# Fitting a helical minibinder to a nuclear transport factor 2 family protein

A surface that mixes charged, polar and greasy groups poses an awkward chemical problem. Burying its hydrocarbon is favorable, but every polar group covered along the way gives up water and needs a new partner. The site here, on a bacterial nuclear transport factor 2 family protein, presented such a mixture across strands, loops and a helical stretch.

Target sequence: MPVTTTILLSASLLALPTAVTANTADAASDDHAAVRAAVLDYVEGIYEVTPERIERSVHPELAKVGWGRDAEGNYNESPMTQQQLVDLAGSYNKDGRIPADAPKEIEVYDVLDKTASVKLTAAWGIDYMHLVKLDGRWMIRNVIWQSHPPQE

The starting minibinder, 78 residues long: MEEVVRRAFEAFRERFGSEVTAEALEEMIEKLIEQKEPPTPSDVISSIVQLGMQSGVYLTEDEKREISEMVREIFRQA

A model of the two together, with the target as the first chain:
């Protein structure tokens, strides 16, 4: 039985949902969790200096570009390939300078059967992400990011 | 001018950017020196931050301010 349907039997008297409804709910929940897991691999791979988490969660043809703000208030464009991101994950926090309480907040906007949209809030700023499901795996396909917006 | 720009980039690499390769540093310096107008301190600061991002360097907000101050001081001494 689907996990959702099995859990619904905990009271022994609960009516089982229809197989279609239970399977659909389980599939949507599984996809939502898998999307979150891919984004966690991304942010934790950078925080914890584990490039292999980037390799498995990020599409080889990643389209990533961001705008980092300098102390003068100017935004500077920074495109990045998947290989560059893998390399970055091996160096970015190797000295442990990212605070232990740095954010890794994941807001999943939508998950369809093939694509998903997510917002990640991290130490470097805000990443807007789109994911694609290929061969049963959710992978980050593009990122547009910026430094945290200025505080007034 | 080239000397001032180079000094700024080398100071950045020494203090904040051990991950920055000599090749990446030289490429960014060359881009600035070849522009039509002489680079301003702001141009150099922006290019240094871009170099850091491309090289996987995490900079705190305090460090970004330190970089701005460092570059402006180097230009003032020139």
């Amino acid at each position: 039985m689907p996990v959702t349907t099995t859990i619904l039997l905990s009271a022994s008297l609960l009516a089982l949902p229809t197989a279609v409804t239970a399977n659909t709910a389980d599939a949507a929940s599984d996809d939502h969790a898998a999307v979150r897991a891919a984004v966690l691999d991304y942010v934790e791979g950078i925080y914890e200096v584990t490039p292999e988490r980037i390799e498995r969660s990020v599409h080889p043809e990643l389209a990533k570009v961001g705008w980092g703000r300098d102390a003068e208030g100017n935004y500077n464009e920074s495109p990045m390939t998947q290989q560059q991101l893998v390399d970055l994950a091996g160096s970015y926090n190797k000295d442990g300078r990212i605070p232990a309480d740095a954010p890794k907040e994941i807001e999943v906007y939508d998950v369809l059967d093939k694509t998903a949209s997510v917002k990640l809030t991290a130490a470097w700023g805000i990443d807007y992400m789109h994911l694609v499901k290929l061969d049963g795996r959710w992978m980050i396909r593009n990122v547009i990011w910026q430094s945290h917006p200025p505080q007034e | 001018m080239e000397e001032v720009v180079r000094r700024a980039f080398e100071a950045f690499r020494e203090r904040f950017g051990s991950e920055v390769t000599a090749e990446a540093l030289e490429e960014m310096i060359e881009k600035l020196i070849e522009q039509k107008e002489p680079p301003t301190p702001s141009d150099v600061i922006s290019s240094i931050v871009q170099l850091g991002m491309q090289s996987g360097v995490y900079l705190t907000e305090d460090e970004k301010r330190e970089i701005s101050e460092m570059v402006r001081e180097i230009f003032r001494q020139a």

Nothing was measured in a laboratory: every structure and every effect on binding was computed. Each variant was made from, and compared with, the current lead, which at first was the starting design.

## Trial 1: M53N

The predicted consequence of M53N was weaker binding. Met53, on the binder's third helix, had rested against target Gly68, Asn76 and Ser78, and the variant could not be placed reliably on the target. Asparagine is shorter and much more polar, so it probably could not cover the same surface.

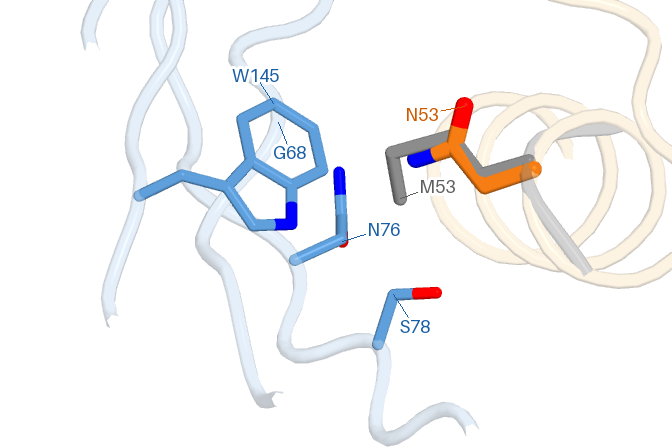
M53N overlaid on the earlier pose, with the old side chain in gray, the new one in orange and target Gly68, Asn76, Ser78 and Trp145 in blue. Throughout, dashed lines are the polar contacts of just the one model drawn; some don't hold up in repeat predictions, and the text doesn't count them.

## Trial 2: S68M

For S68M, modelled binding to the target was lower. Ser68, on the binder's fourth helix, had donated a hydrogen bond to target Glu72. The variant gave no trustworthy complex to inspect, but a long methionine may have been too much to fit where a small side chain had sat close to the target.

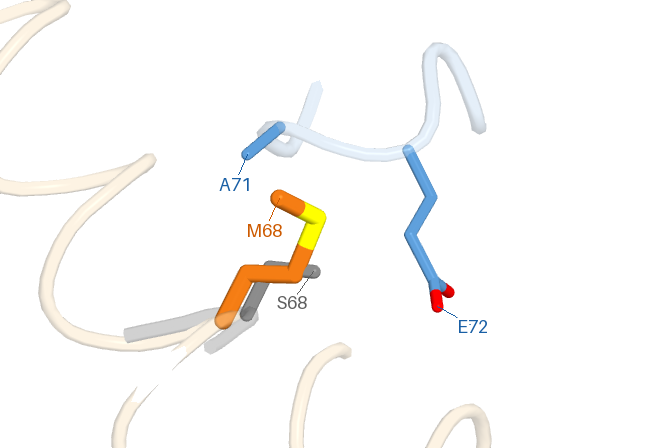
S68M beside target Ala71 and Glu72.

## Trial 3: Y58V

In this binder, Y58V reduced predicted binding. Tyr58, in a binder loop, had lain against target Tyr92, Arg97 and Ile98 while its backbone hydrogen-bonded to Arg97. With valine the binding mode became uncertain, plausibly because so small a side chain could not replace the broad face of the ring.

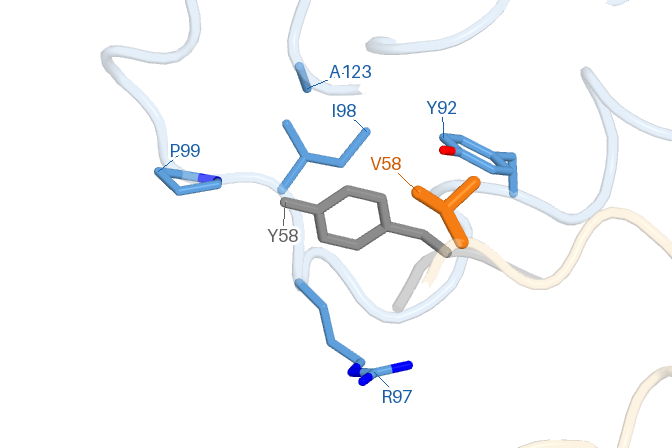
Y58V overlaid on the earlier pose, among target Tyr92, Arg97, Ile98, Pro99 and Ala123.

## Trial 4: Y58L

Computed affinity went down with Y58L. Leucine reaches farther than valine, yet it produced no convincing arrangement against target Tyr92, Arg97 and Ile98 either. Hydrophobicity alone therefore seemed insufficient. A flat aromatic ring can lie against another ring or an arginine in ways that a forked aliphatic chain cannot.

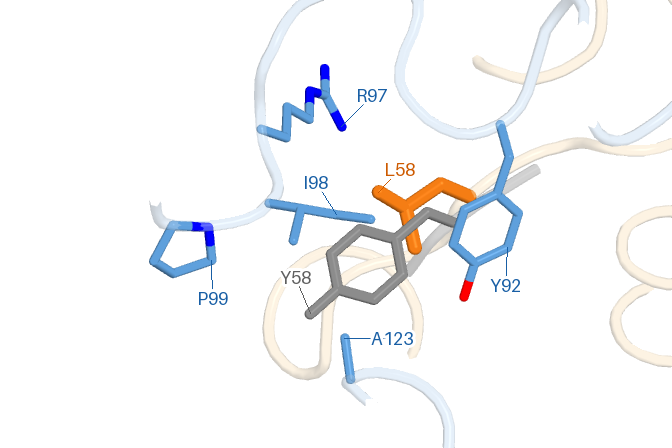
Y58L with target Tyr92, Arg97, Ile98, Pro99 and Ala123.

## Trial 5: Q50L/R65Y

In the Q50L/R65Y variant, the modelled interaction was weakened. Binder Gln50, on the third helix, had hydrogen-bonded to the backbone of target Glu77, whereas Arg65, on the fourth, had only grazed target Ala71. No dependable complex emerged. Leucine cannot satisfy a polar backbone group, which made Q50L the likelier culprit, although the mutations were not tested separately.

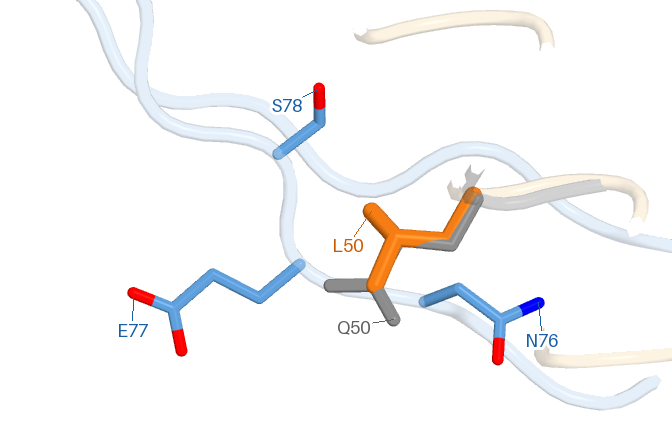
Q50L overlaid on the earlier pose, next to target Asn76, Glu77 and Ser78.

## Trial 6: S46Y

The S46Y variant was predicted to bind less avidly than the current lead. Ser46, on the binder's third helix, had hydrogen-bonded to target Asp70, and the variant found no well-defined seat. Tyrosine also has a hydroxyl, but carries it at the far end of a bulky ring, probably well beyond where it was useful.

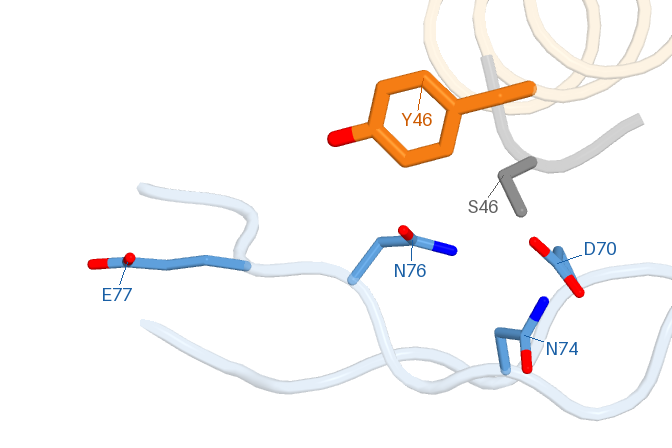
S46Y near target Asp70, Asn74, Asn76 and Glu77.

## Trial 7: S46N

With S46N, computed binding worsened. Asparagine is a much milder replacement and could in principle have donated a hydrogen bond to target Asp70, but the binder's placement was again unresolved. Taken with the tyrosine result, this suggested that serine's short reach mattered as well as its polarity.

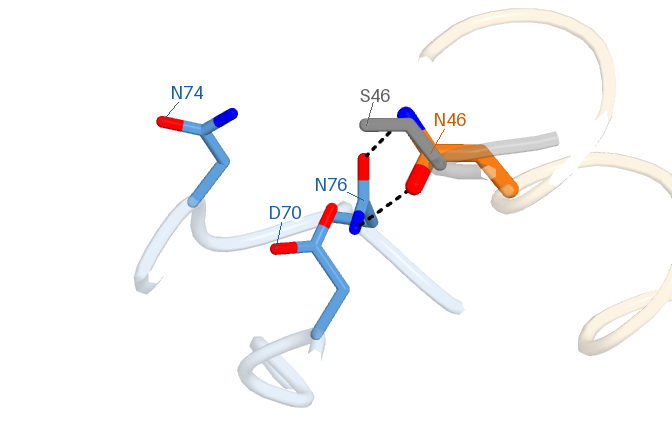
S46N near target Asp70, Asn74 and Asn76.

## Trial 8: Y58I

For Y58I, expected binding was lower. No credible geometry replaced the packing of binder Tyr58 on target Tyr92, Arg97 and Ile98. Valine, leucine and isoleucine had now all fallen short, which pointed to tyrosine's size and flat shape, though a role for its hydroxyl could not be excluded.

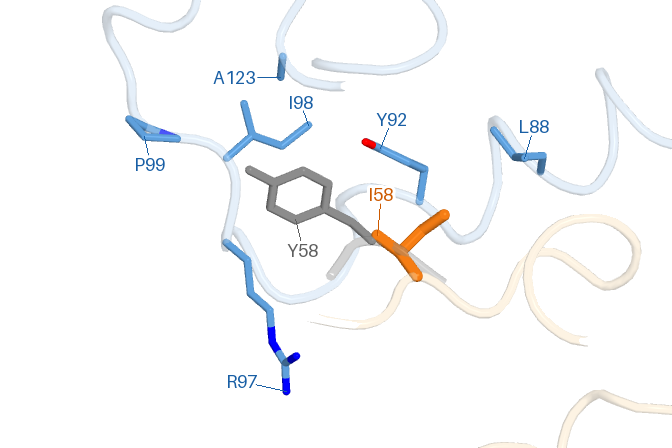
Y58I among target Leu88, Tyr92, Arg97 and Ile98.

## Trial 9: L25F/R72K

Together, L25F/R72K reduced predicted binding, and the starting design remained the current lead. Binder Leu25, on the second helix, had made no consistent contact with the target, while Arg72, on the fourth, had formed a salt bridge with target Glu72. The variant's position was too uncertain to interpret. Phenylalanine might have disturbed the binder's own packing, or lysine might have altered the ion pair; this trial could not distinguish the two.

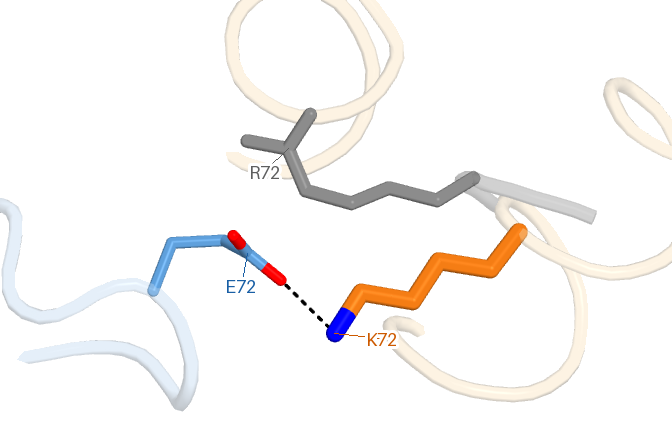
The binder's R72K mutation opposite target Glu72.

## Trial 10: Q54Y/R72K

Computed affinity rose sharply with Q54Y/R72K, and both mutations passed into the current lead. Gln54, on the binder's third helix, had only brushed target Ser78. Tyr54 spread across Ser78, Pro79, Met80 and Gln84 and hydrogen-bonded to the Pro79 backbone, while binder Lys72 kept the salt bridge to target Glu72.

The neighbors adjusted too. Binder Ser46 and Gln50 gained hydrogen bonds to target Asn76 and Ser78, respectively. Binder Met53 traded target Gly68 and Asn76 for Met80, and binder Val49 left target Asp70. The new contacts made tyrosine the probable source of the gain, although Q54Y was not tried alone.

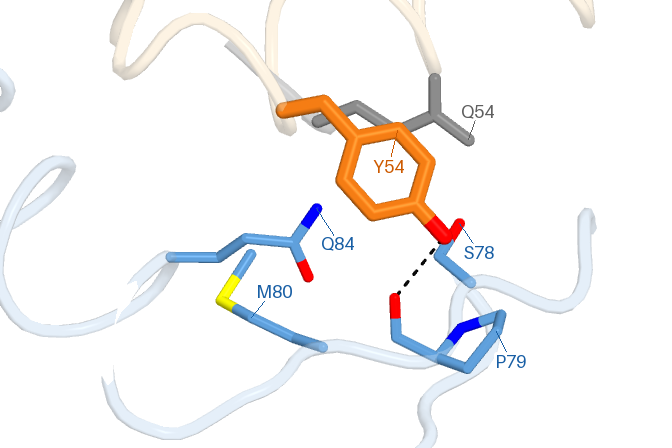
Q54Y against target Ser78, Pro79, Met80 and Gln84.

## Trial 11: G56H

In the G56H variant, the predicted interaction was greatly weakened. The backbone of Gly56, in a binder loop, had hydrogen-bonded to target Ser91 and to the backbone of Tyr92. With histidine there was no reliable fit. Glycine permits close approaches and backbone angles that other residues resist, and the side chain may have interfered with either.

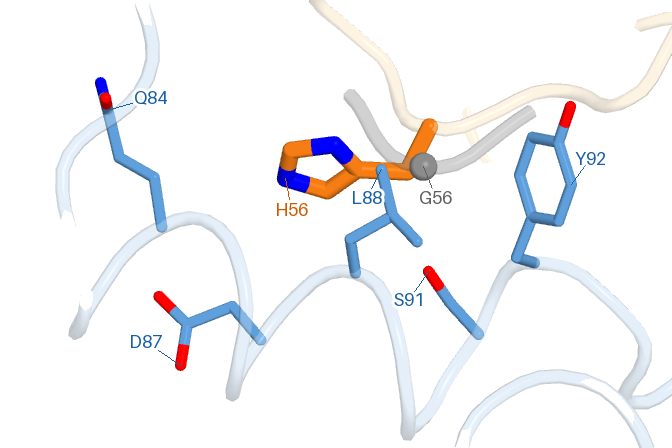
G56H beside target Gln84, Asp87, Leu88, Ser91 and Tyr92.

## Trial 12: I45M/Y58Q

The I45M/Y58Q variant was expected to bind far less avidly than the current lead. Binder Ile45, on the third helix, had leaned on target Asp70 and Glu72, and Tyr58 had still covered target Tyr92, Arg97 and Ile98. The complex became ill-defined. Losing the ring fitted the earlier results at position 58, but methionine could have added to the damage.

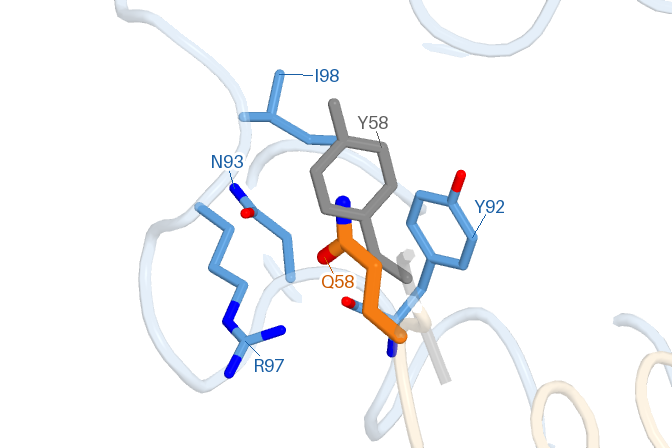
Y58Q with target Tyr92, Asn93, Arg97 and Ile98.

## Trial 13: E19D

The modelled consequence of E19D was improved binding, and the mutation was carried forward. Glu19, in a binder loop, had lain against target Ser91 and Lys94 and formed a salt bridge with the lysine. Asp19 retained only the salt bridge, so the contacts did not explain the gain. Perhaps the shorter side chain gave up less freedom on pairing.

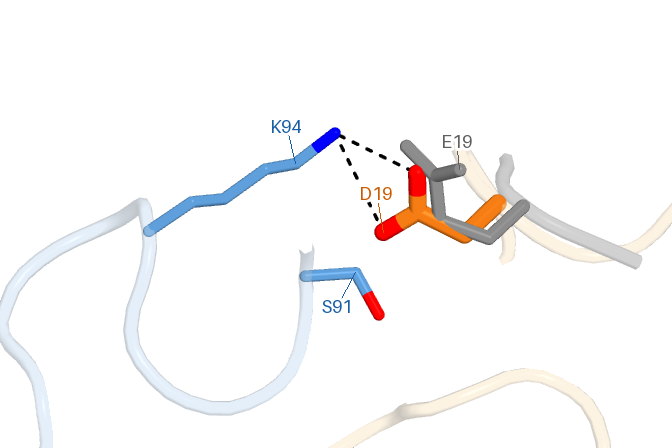
E19D near target Ser91 and Lys94.

## Trial 14: I45V

For I45V, predicted binding was lower, so isoleucine stayed. Binder Ile45 had touched both Asp70 and Glu72 of the target, whereas valine, one carbon smaller, reached only Asp70. Even acidic residues offer methylene groups to pack against, and the smaller side chain probably covered less of that surface.

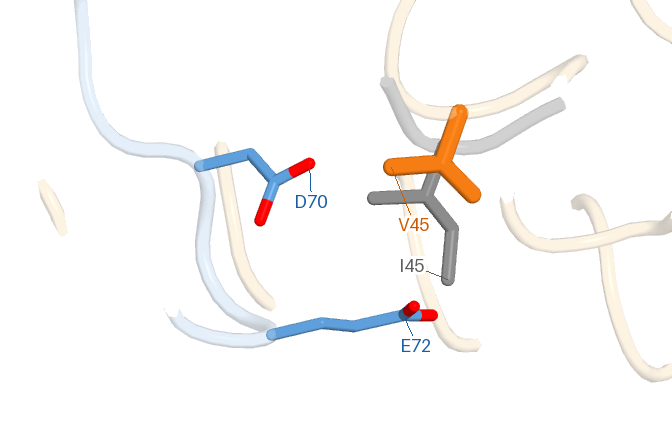
I45V against target Asp70 and Glu72.

## Trial 15: D19E/Y54H

In this binder, D19E/Y54H cut computed binding severely, and neither mutation was kept. Binder Glu19 regained its contact with target Ser91 and held the bridge to Lys94. His54 hydrogen-bonded to target Ser78 but lacked tyrosine's broad packing and its bond to the Pro79 backbone.

Elsewhere, binder Gln50 lost its bond to target Ser78, Met53 shifted from target Met80 to Gly68, and Arg65 came off target Ala71. Undoing E19D presumably cost something, but the wider disruption suggested that histidine cost more.

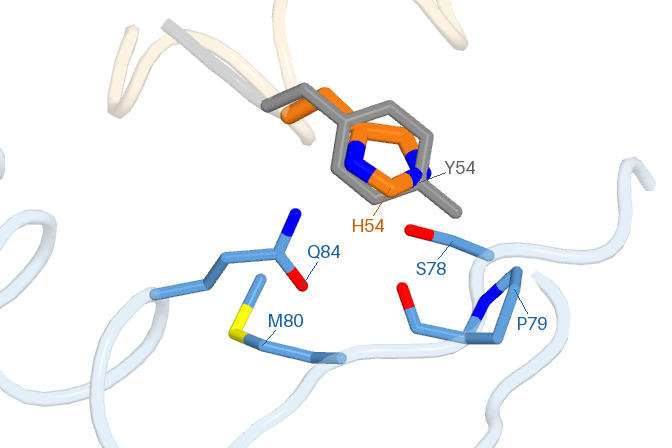
Y54H with target Ser78, Pro79, Met80 and Gln84.

## Trial 16: E63D

Predicted affinity went up with E63D, which joined the current lead. On the binder's fourth helix, Asp63 formed a salt bridge with target Arg97 just as glutamate had, while binder Ser42 lost its hydrogen bond to target Asn74. Nothing in these contacts accounted for the improvement, though once again a shorter acid had sufficed to reach a basic partner.

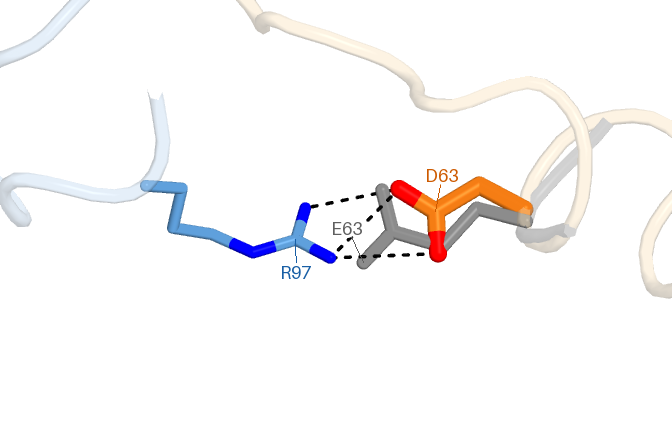
E63D opposite target Arg97.

## Trial 17: Y54F

In the Y54F variant, the modelled interaction was much weaker, and tyrosine was retained. Removing the hydroxyl abolished the hydrogen bond to the target's Pro79 backbone, and the ring now only skimmed Ser78, Pro79 and Gln84. Binder Gln50 lost its bond to target Ser78, and binder Met53 parted from target Met80.

Hydrogen bonds gained by binder Ser42 and Ser46, to target Asn74 and Asp70 respectively, did not compensate. Since only an oxygen atom had been removed, the hydroxyl appeared to anchor the ring and help seat the surrounding helix.

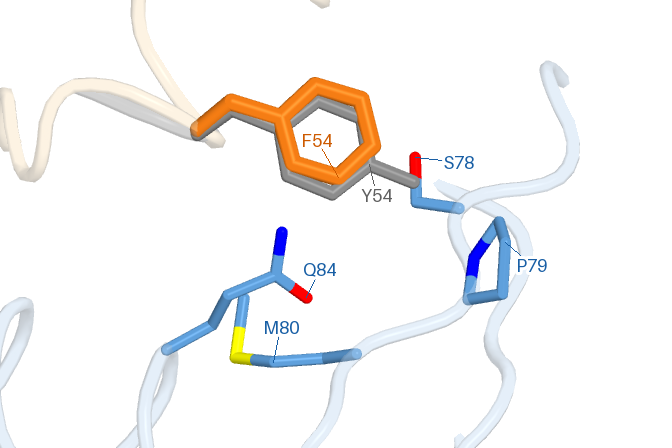
Y54F with target Ser78, Pro79, Met80 and Gln84.

## Trial 18: M53F/S68A

The M53F/S68A variant was predicted to bind more avidly than the current lead, and replaced it. Binder Phe53 kept methionine's contacts with target Ser78, Met80 and Trp145 and also reached Leu88. Binder Ala68 gave up the hydrogen bond to target Glu72 and made only glancing contact with Ala71. Fuller coverage of the hydrophobic patch was a reasonable explanation, but alanine also favors helices, and neither mutation was tested alone.

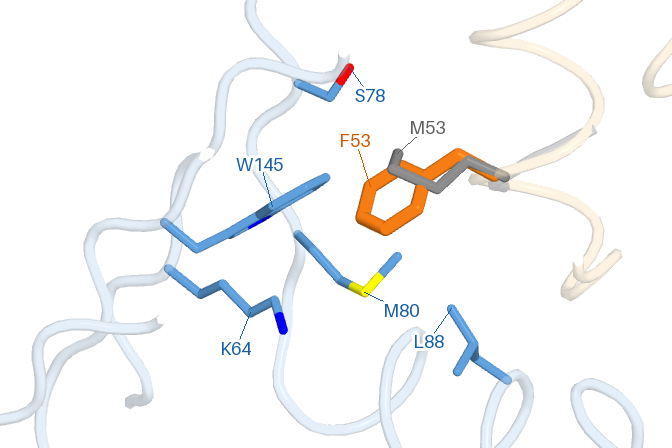
M53F among target Lys64, Ser78, Met80, Leu88 and Trp145.

## The best design and what the target wanted

The best design carried E19D/M53F/Q54Y/E63D/S68A/R72K. Its predicted binding was far better than that of the start, and its interface was modelled with confidence.

Final sequence: MEEVVRRAFEAFRERFGSDVTAEALEEMIEKLIEQKEPPTPSDVISSIVQLGFYSGVYLTEDDKREIAEMVKEIFRQA

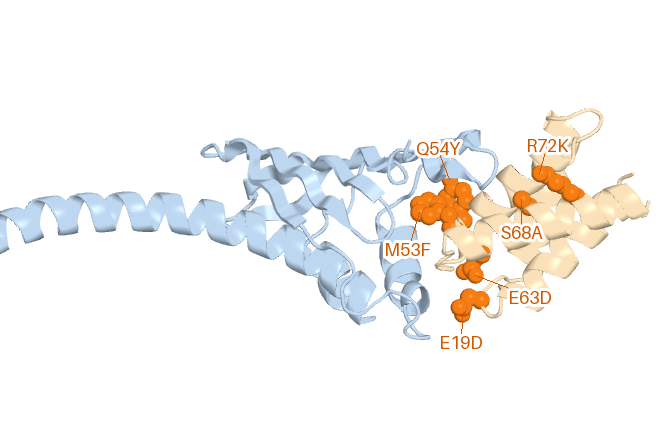
The whole final complex, with the target in pale blue, the binder in pale orange and side chains that differ from the start as orange spheres.

The predictions favored adjacent aromatic residues on the binder's third helix. The clearest case was tyrosine at 54, with its ring on target Ser78, Pro79 and Met80 and its hydroxyl on the Pro79 backbone. Position 53 suited a large nonpolar side chain facing target Met80, Leu88 and Trp145. Along the same helix, the favored design kept isoleucine at 45 against target Asp70, a small serine at 46 bonded to Asn76, and glutamine at 50 bonded to the strand from Asn76 to Ser78.

In the following binder loop, the predictions favored glycine at 56, whose backbone met target Ser91 and Tyr92, and tyrosine at 58 over Tyr92, Arg97 and Ile98. Complementary charges completed the interface. Aspartate was preferred to glutamate at binder positions 19 and 63, opposite target Lys94 and Arg97, and either arginine or lysine at binder position 72 paired with target Glu72.

On these predictions, the changes to avoid were added bulk at binder positions 46, 56 and 68, a smaller side chain at 45, a short polar one at 53, an aliphatic one at 58, and any loss of the tyrosine hydroxyl at 54.